Mutating a minibinder against an archaeal PIN domain protein

The target was a PIN domain-containing protein from a Candidatus Bathyarchaeota archaeon.

Target sequence: MSLVIDASILVDIFAPREGTRRKLAIELLRLARGKPKYAPNLLLIELAGVISRYDADLARLAIDYARKNMVLLDEATIFFSCLDIALKTGCRAADAYYIAAAELTKSTLISNDRTQVENARRAGIRAYYLVEEHDTVFKRLKSR

Starting binder sequence: KKKKKERKKKIKKKANKEMEKIKKESGDGGGDPEVKKILEEVQEYMKLIDEDDDDDDDDIFDDEYILRMAIQIAKILLRKKKQ

A model of the two together, with the target as the first chain:
């Protein structure tokens, strides 16, 4: 089982916010040890924009984590899939990138952005809203 | 193997060093409850590293980043208090 992980998951880990979401996101990464984790390169910009508001060193740490522990799909790989998905579903631009990443890699999308999860489901992608569906996600990761 | 054991040892040694610095900077009066909370998280994460018998290099990277994140949050909280 391979995953697409969006910015909301990594923001829950690396931003200095309340710890309930951080613990869920860390448990996700722990259970996903040894499983491929994908995202579009857009992820890096989203992490930078959100986390640097709190602390630039945390933002750089999150970006370094993503670059070293995930497979980031570049524009040449993903652009036409993003365009096709946006045309077919009318989703937000960022949603198209994460949905295309999941489609191209045949991965499950995990996010704490409900709209992104809903758009992914409409596009035929297996997707979970981690905050509410973590029991299901964790059971699937444990069963392999 | 030998390299993975040395990485785990280095990560834990560095984390302990940073934790001691943070404890000193937060004062001898027990410290800020928010700083205490994050230092407790650091201890939990170090315990998970000790319990992991898996030699997977990816596990070591995740644990290192989580520890560095928690320590940086503690530093941010200390910096806010001094302002």
């Amino acid at each position: 089982m391979s995953l697409v992980i969006d910015a909301s998951i990594l923001v829950d880990i690396f931003a200095p916010r309340e710890g309930t979401r951080r613990k869920l996101a860390i448990e996700l990464l722990r259970l996903a040890r040894g499983k491929p984790k994908y995202a579009p390169n857009l992820l890096l910009i989203e992490l930078a924009g959100v986390i640097s508001r709190y602390d630039a060193d945390l933002a750089r740490l999150a970006i370094d984590y993503a670059r070293k522990n995930m497979v980031l799909l570049d524009e040449a790989t993903i652009f036409f899939s993003c365009l096709d998905i946006a045309l077919k579903t009318g989703c937000r631009a960022a949603d198209a990138y994460y949905i295309a990443a999941a489609e191209l890699t045949k991965s499950t999308l995990i996010s704490n952005d409900r709209t992104q999860v809903e758009n992914a489901r409409r596009a035929g992608i297996r997707a979970y809203y981690l905050v509410e569906e973590h029991d299901t996600v964790f059971k699937r990761l444990k069963s392999r | 193997k030998k390299k993975k054991k040395e990485r785990k040892k280095k990560i834990k040694k560095k984390a302990n060093k940073e934790m001691e610095k943070i404890k000193k900077e937060s004062g001898d009066g027990g410290g800020d409850p928010e700083v205490k909370k994050i230092l407790e998280e650091v201890q939990e994460y170090m315990k998970l590293i000790d319990e992991d018998d898996d030699d997977d290099d990816d596990d070591i990277f995740d644990d290192e980043y989580i520890l560095r994140m928690a320590i940086q949050i503690a530093k941010i909280l200390l910096r806010k208090k001094k302002q």

All structures and outcomes described here were computed predictions, and none was confirmed by experiment.

The first mutant of the starting design, D56W, left predicted binding essentially unchanged. D56, in a binder loop, had only grazed target G34, and tryptophan found no lasting partner. A salt bridge from binder D52 to target R33 disappeared at no evident cost. The starting design remained the parent, to be replaced only when a mutant improved on it.

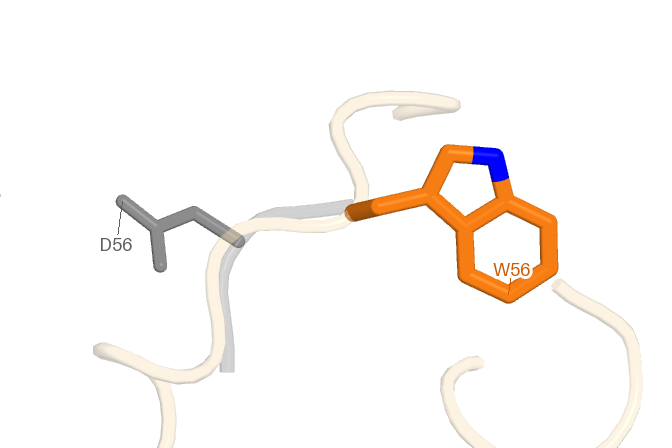
D56W, with the old binder laid onto the new pose, the old side chain gray and the new one orange; target residues, blue in close-ups, are too distant to appear here. In every panel, a dashed line is a polar contact in that particular model; the discussion ignores those that don't recur across predictions.

M69E, in helix 3, made a far poorer predicted binder. Methionine had rested against target I13, F14 and R22, whereas the mutant could not be placed reliably on the target. Burying a carboxylate beside two hydrophobic residues was probably costly, even with an arginine nearby.

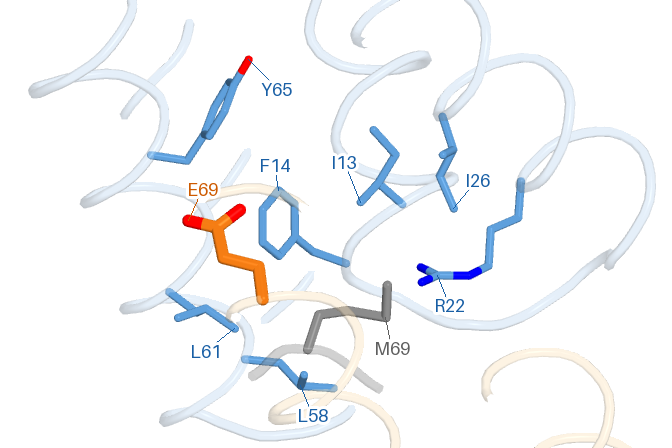
M69E among target I13, F14, R22, I26, L58, L61 and Y65.

With Q72L, also in helix 3, predicted binding was reduced. Glutamine had hydrogen-bonded to target D55 while touching L58. Leucine lay against target D57 and L58 but could not make that hydrogen bond, which may have mattered in this parent.

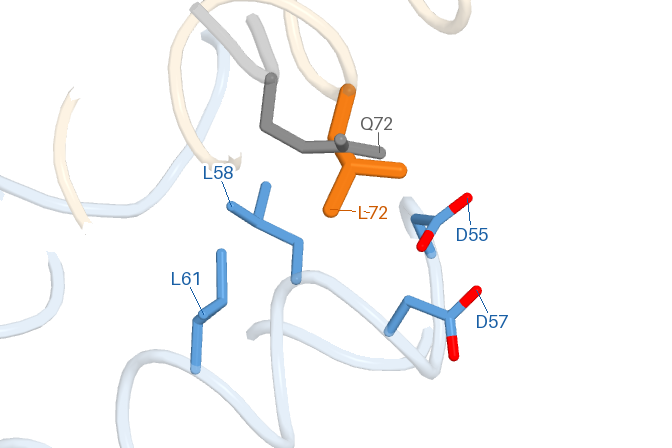
Q72L beside target D55, D57, L58 and L61.

Q72K was a poorer predicted binder too. Lysine kept the contact with target L58 and traded the hydrogen bond to D55 for a salt bridge with D57. Binder R79 also lost its bridge to target D55, so the new charge pair apparently did not repay the disturbance.

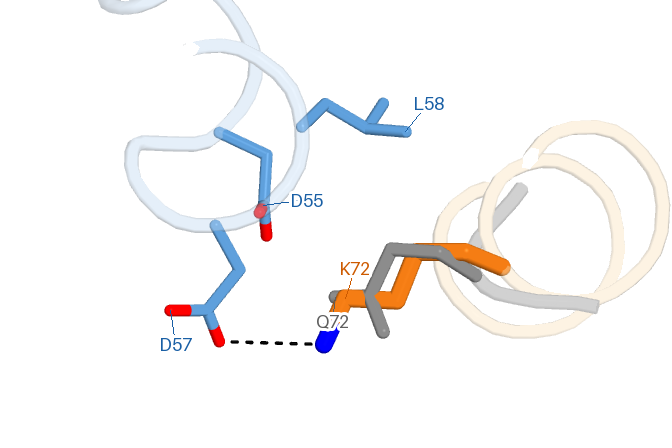
Q72K with target D55, D57 and L58.

The double mutation E41V+I76L reduced predicted binding. In the parent, E41 of helix 2 formed a salt bridge with target R22, and I76 of helix 3 touched target D55 and L58. The mutant had no dependable docked arrangement. Losing the charge pair was a plausible cause, but the two effects could not be separated.

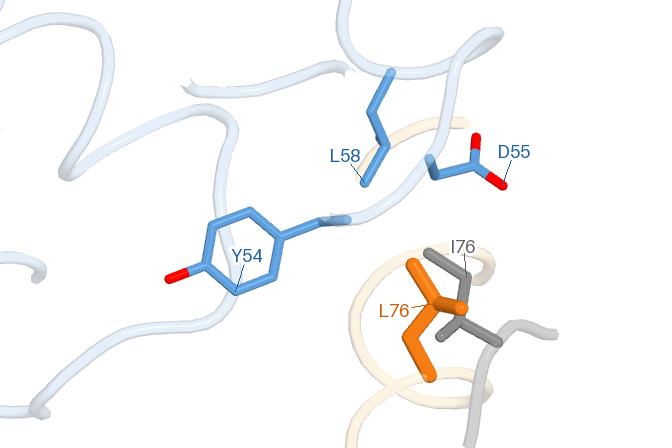
The I76L mutation near target Y54, D55 and L58.

Predicted binding was greatly reduced by Y45F in helix 2. Tyrosine had leaned on target I26, and with phenylalanine the binder's placement became uncertain. Only a hydroxyl was removed, and it had shown no hydrogen bond to the target in this parent, so the contacts did not explain the loss.

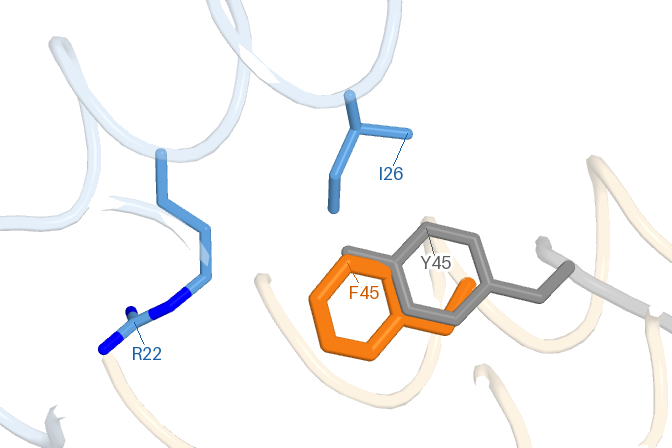
Y45F next to target R22 and I26.

M69E+I73T, both in helix 3, gave a poorer predicted binder. This time E69 formed a salt bridge with target R22 and touched F14 and L58, though it lacked methionine's contact with I13. Where isoleucine had met target P16 and L58, T73 only skimmed L58. Binder Y45 also left target I26, and binder R79 lost its bridge to target D55. The new salt bridge was evidently not enough to offset these changes.

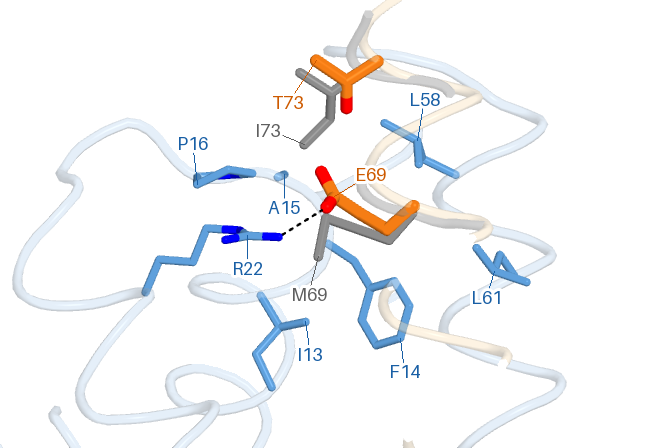
M69E+I73T with target I13, F14, A15, P16, R22, L58 and L61.

I76V was a better predicted binder and became the parent. Valine, one carbon shorter than isoleucine, stayed against target D55 but no longer reached L58. A lost contact does not itself explain a gain; perhaps the smaller side chain let helix 3 settle more comfortably.

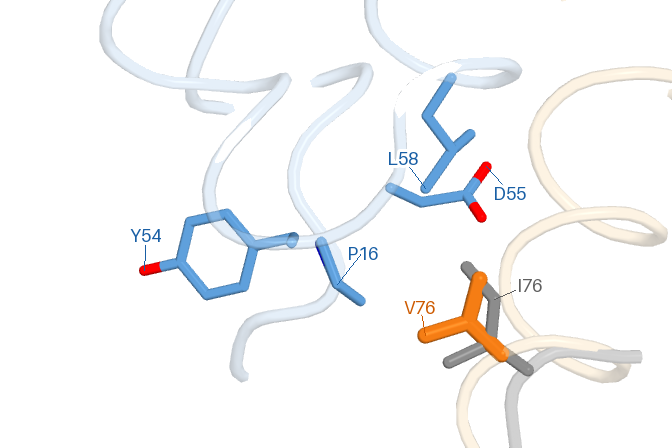
I76V beside target P16, Y54, D55 and L58.

On this new parent, E41K+R79H sharply reduced predicted binding. Binder E41 had paired with target R22 and touched K23, while R79, in helix 3, had paired with target D55. No trustworthy bound structure emerged for the mutant. Lysine would bring positive charge to a positive patch, and histidine is shorter than arginine and mostly neutral, so either could have contributed.

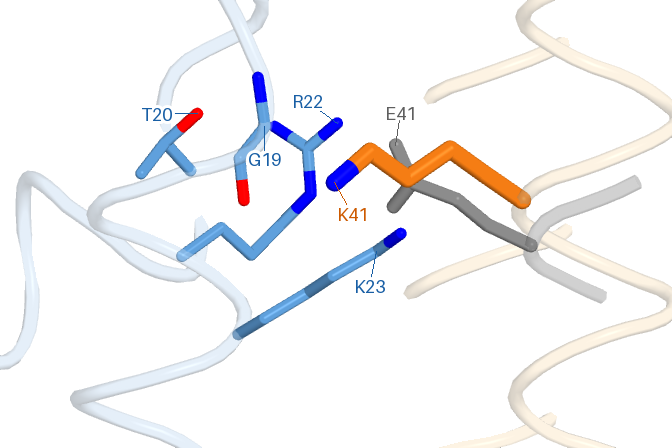
E41K, with the mutant laid onto the earlier design's pose, near target G19, T20, R22 and K23.

I73S made a poorer predicted binder. Isoleucine had spanned target P16, R22 and L58; serine kept P16 and hydrogen-bonded to R22, but lost L58. Gains elsewhere, including a salt bridge from binder K37 to target E18, did not compensate. The position seemed to need hydrophobic bulk more than a polar bond.

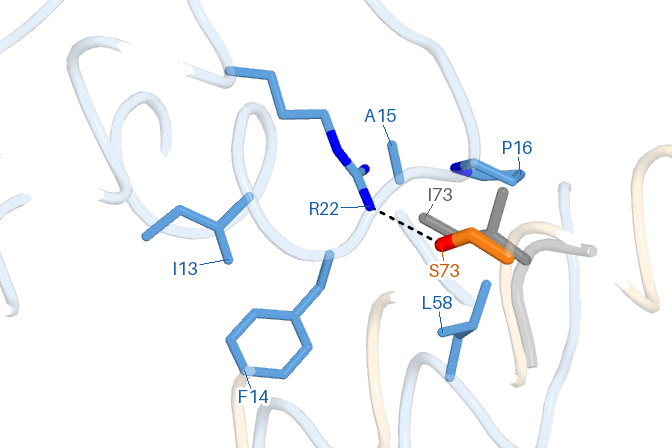
I73S among target I13, F14, A15, P16, R22 and L58.

With L48E+I73W, predicted binding was much reduced. L48, in helix 2, had lain against target R30, which glutamate hardly reached. W73 retained the contacts with target P16, R22 and L58 and added a hydrogen bond to the F14 backbone, but binder I66 came away from target I26. The large ring may have wedged the surfaces apart, although L48E could have shared the blame.

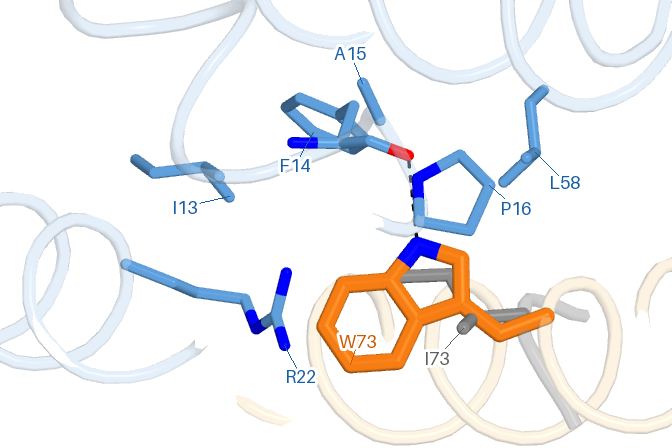
The I73W mutation with target I13, F14, A15, P16, R22 and L58.

L48V+D59N made no appreciable difference to predicted binding and was not kept. Valine preserved leucine's contact with target R30. In the binder loop, N59 still lay against target R33, with a hydrogen bond replacing aspartate's salt bridge. Both new residues appeared able to do much of the old job.

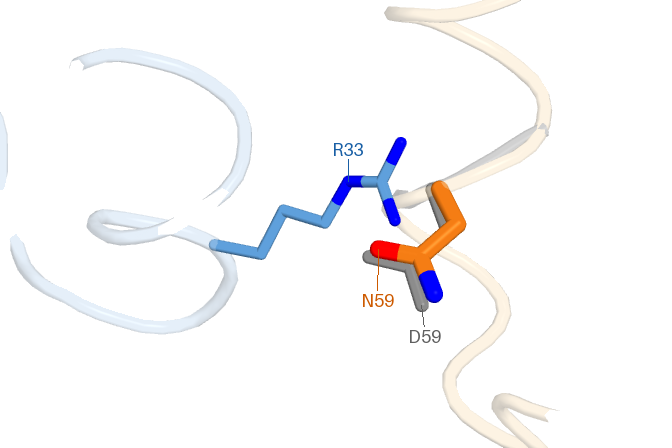
The D59N mutation beside target R33.

M69A improved predicted binding and joined I76V in the parent. Of methionine's target partners, I13, F14 and R22, alanine kept only F14, and binder E44 lost a salt bridge with target K23. However, binder Y45 gained a hydrogen bond to target R30, binder Y65 reached target F14, and binder I73 reached target A15. A small nonpolar residue probably let its neighbours approach, without the burial cost of glutamate.

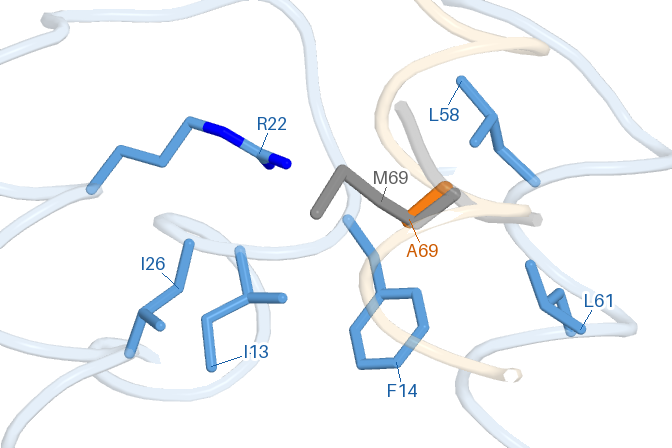
M69A among target I13, F14, R22, I26, L58 and L61.

Predicted binding was about the same after K10R, in helix 1. Neither lysine nor arginine held any persistent contact with the target. The hydrogen bond between binder Y45 and target R30 vanished, which suggested that this bond alone contributed little.

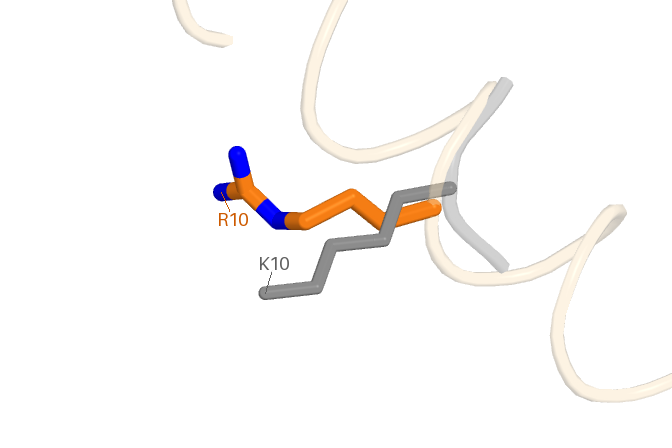
K10R, with no target residue near enough to be drawn.

D58E likewise left predicted binding unchanged. This loop aspartate had brushed target G34, and the longer glutamate brushed R33 instead, apparently too lightly to matter. Binder Y45 again lost its hydrogen bond to target R30.

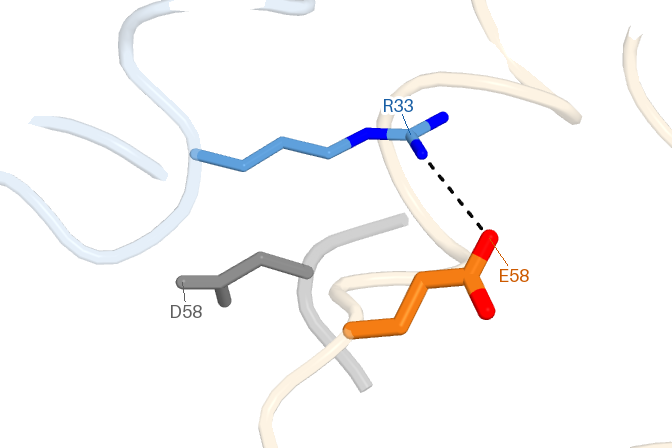
D58E near target R33, with the old binder laid onto the new pose.

L77E, in helix 3, was neither a better nor a poorer predicted binder. Leucine's contact with target P16 gave way to a hydrogen bond with target Y54, which binder V76 now touched as well. The exchange seemed roughly even, and the parent stayed as it was.

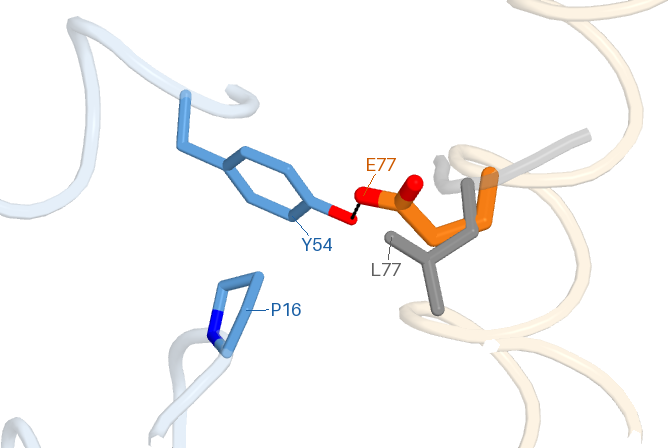
L77E with target P16 and Y54.

E41R+E44K, both in helix 2, produced a far poorer predicted binder. E41 had formed a salt bridge with target R22, while E44 had no stable partner in this parent. Now R41 sat close to target R22 and K44 close to target K23. Repulsion between positive charges was the likely cause, though each mutation's share was unknown.

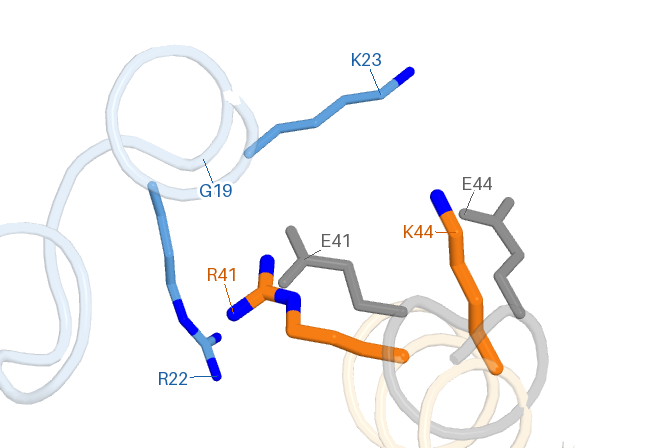
E41R+E44K near target G19, R22 and K23.

Predicted binding held steady with R68D+Q72M, a helix 3 pair that was not carried forward. Aspartate kept little of arginine's contact with target L61. Methionine lay against target D57 and L58 without glutamine's hydrogen bond to D55. Elsewhere, binder E44 regained its bridge to target K23, while binder Y45 and D62 lost hydrogen bonds. The bond from Q72 therefore looked dispensable in this setting, despite the earlier leucine and lysine results.

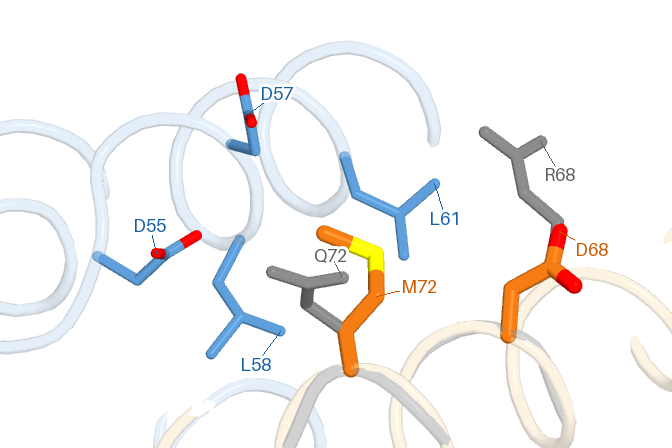
R68D+Q72M beside target D55, D57, L58 and L61.

D58E+D62L was a better predicted binder, and both mutations were kept. In the loop, the faint contact of D58 with target G34 gave way to no regular contact at all. In helix 3, D62 had made a salt bridge with target R33 and a hydrogen bond to target Y65; leucine instead nestled against target L29, R30 and R33. Binder E44 also recovered its bridge to target K23. Since D58E alone had been neutral on the same parent, D62L probably supplied the gain. Arginines have long hydrocarbon stems, which together with a leucine can offer a good surface for nonpolar packing.

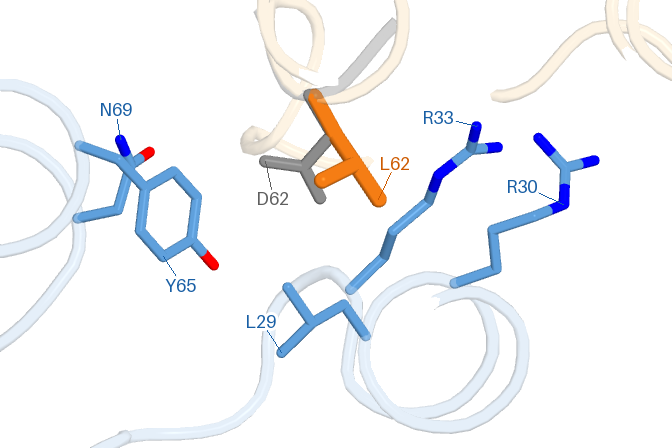
The D62L mutation among target L29, R30, R33, Y65 and N69.

The best design overall was D58E+D62L+M69A+I76V, a far better predicted binder than the start, with a confidently modelled interface.

Final binder sequence: KKKKKERKKKIKKKANKEMEKIKKESGDGGGDPEVKKILEEVQEYMKLIDEDDDDDDEDIFLDEYILRAAIQIAKVLLRKKKQ

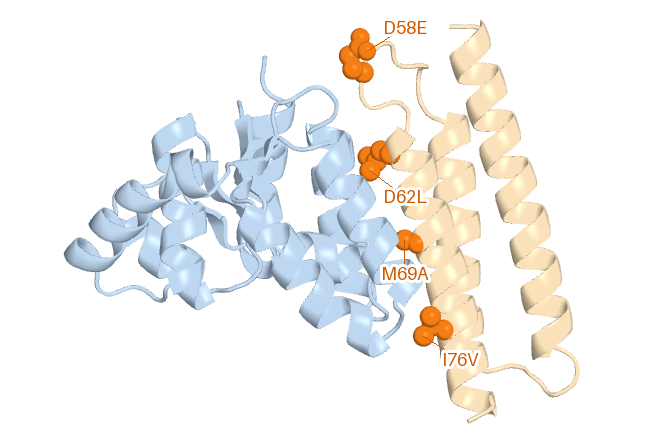
The whole final complex, with the target pale blue, the binder pale orange and the side chains that differ from the start shown as orange spheres.

Taken together, the predictions favored a largely nonpolar face on binder helix 3, with side chains of closely matched size. That meant leucine at 62 against target L29, R30 and R33, alanine at 69 against F14, isoleucine at 73 against A15, P16 and L58, and valine at 76 against D55. Binder Y65 and I66 completed this face, the first touching target F14, L61, D64 and Y65 and the second target I26, although neither was mutated.

Around that face, the predictions favored complementary charge. Binder E41 and E44 paired with target R22 and K23, binder D52 and D63 with the target's R30 and R33 patch, and binder R79 with target D55. Tyrosine was strongly preferred to phenylalanine at binder position 45, and none of the replacements tried at 72 improved on glutamine. Binder positions 10, 56, 58 and 77 tolerated the single mutations made there.

The choices to avoid, according to the predictions, were glutamate at binder position 69, serine at 73, phenylalanine at 45, and leucine or lysine at 72. With less certainty, because the evidence came from double mutants, they also argued against threonine or tryptophan at 73, against giving up the acid at 41, and against placing positive charge opposite target R22 and K23.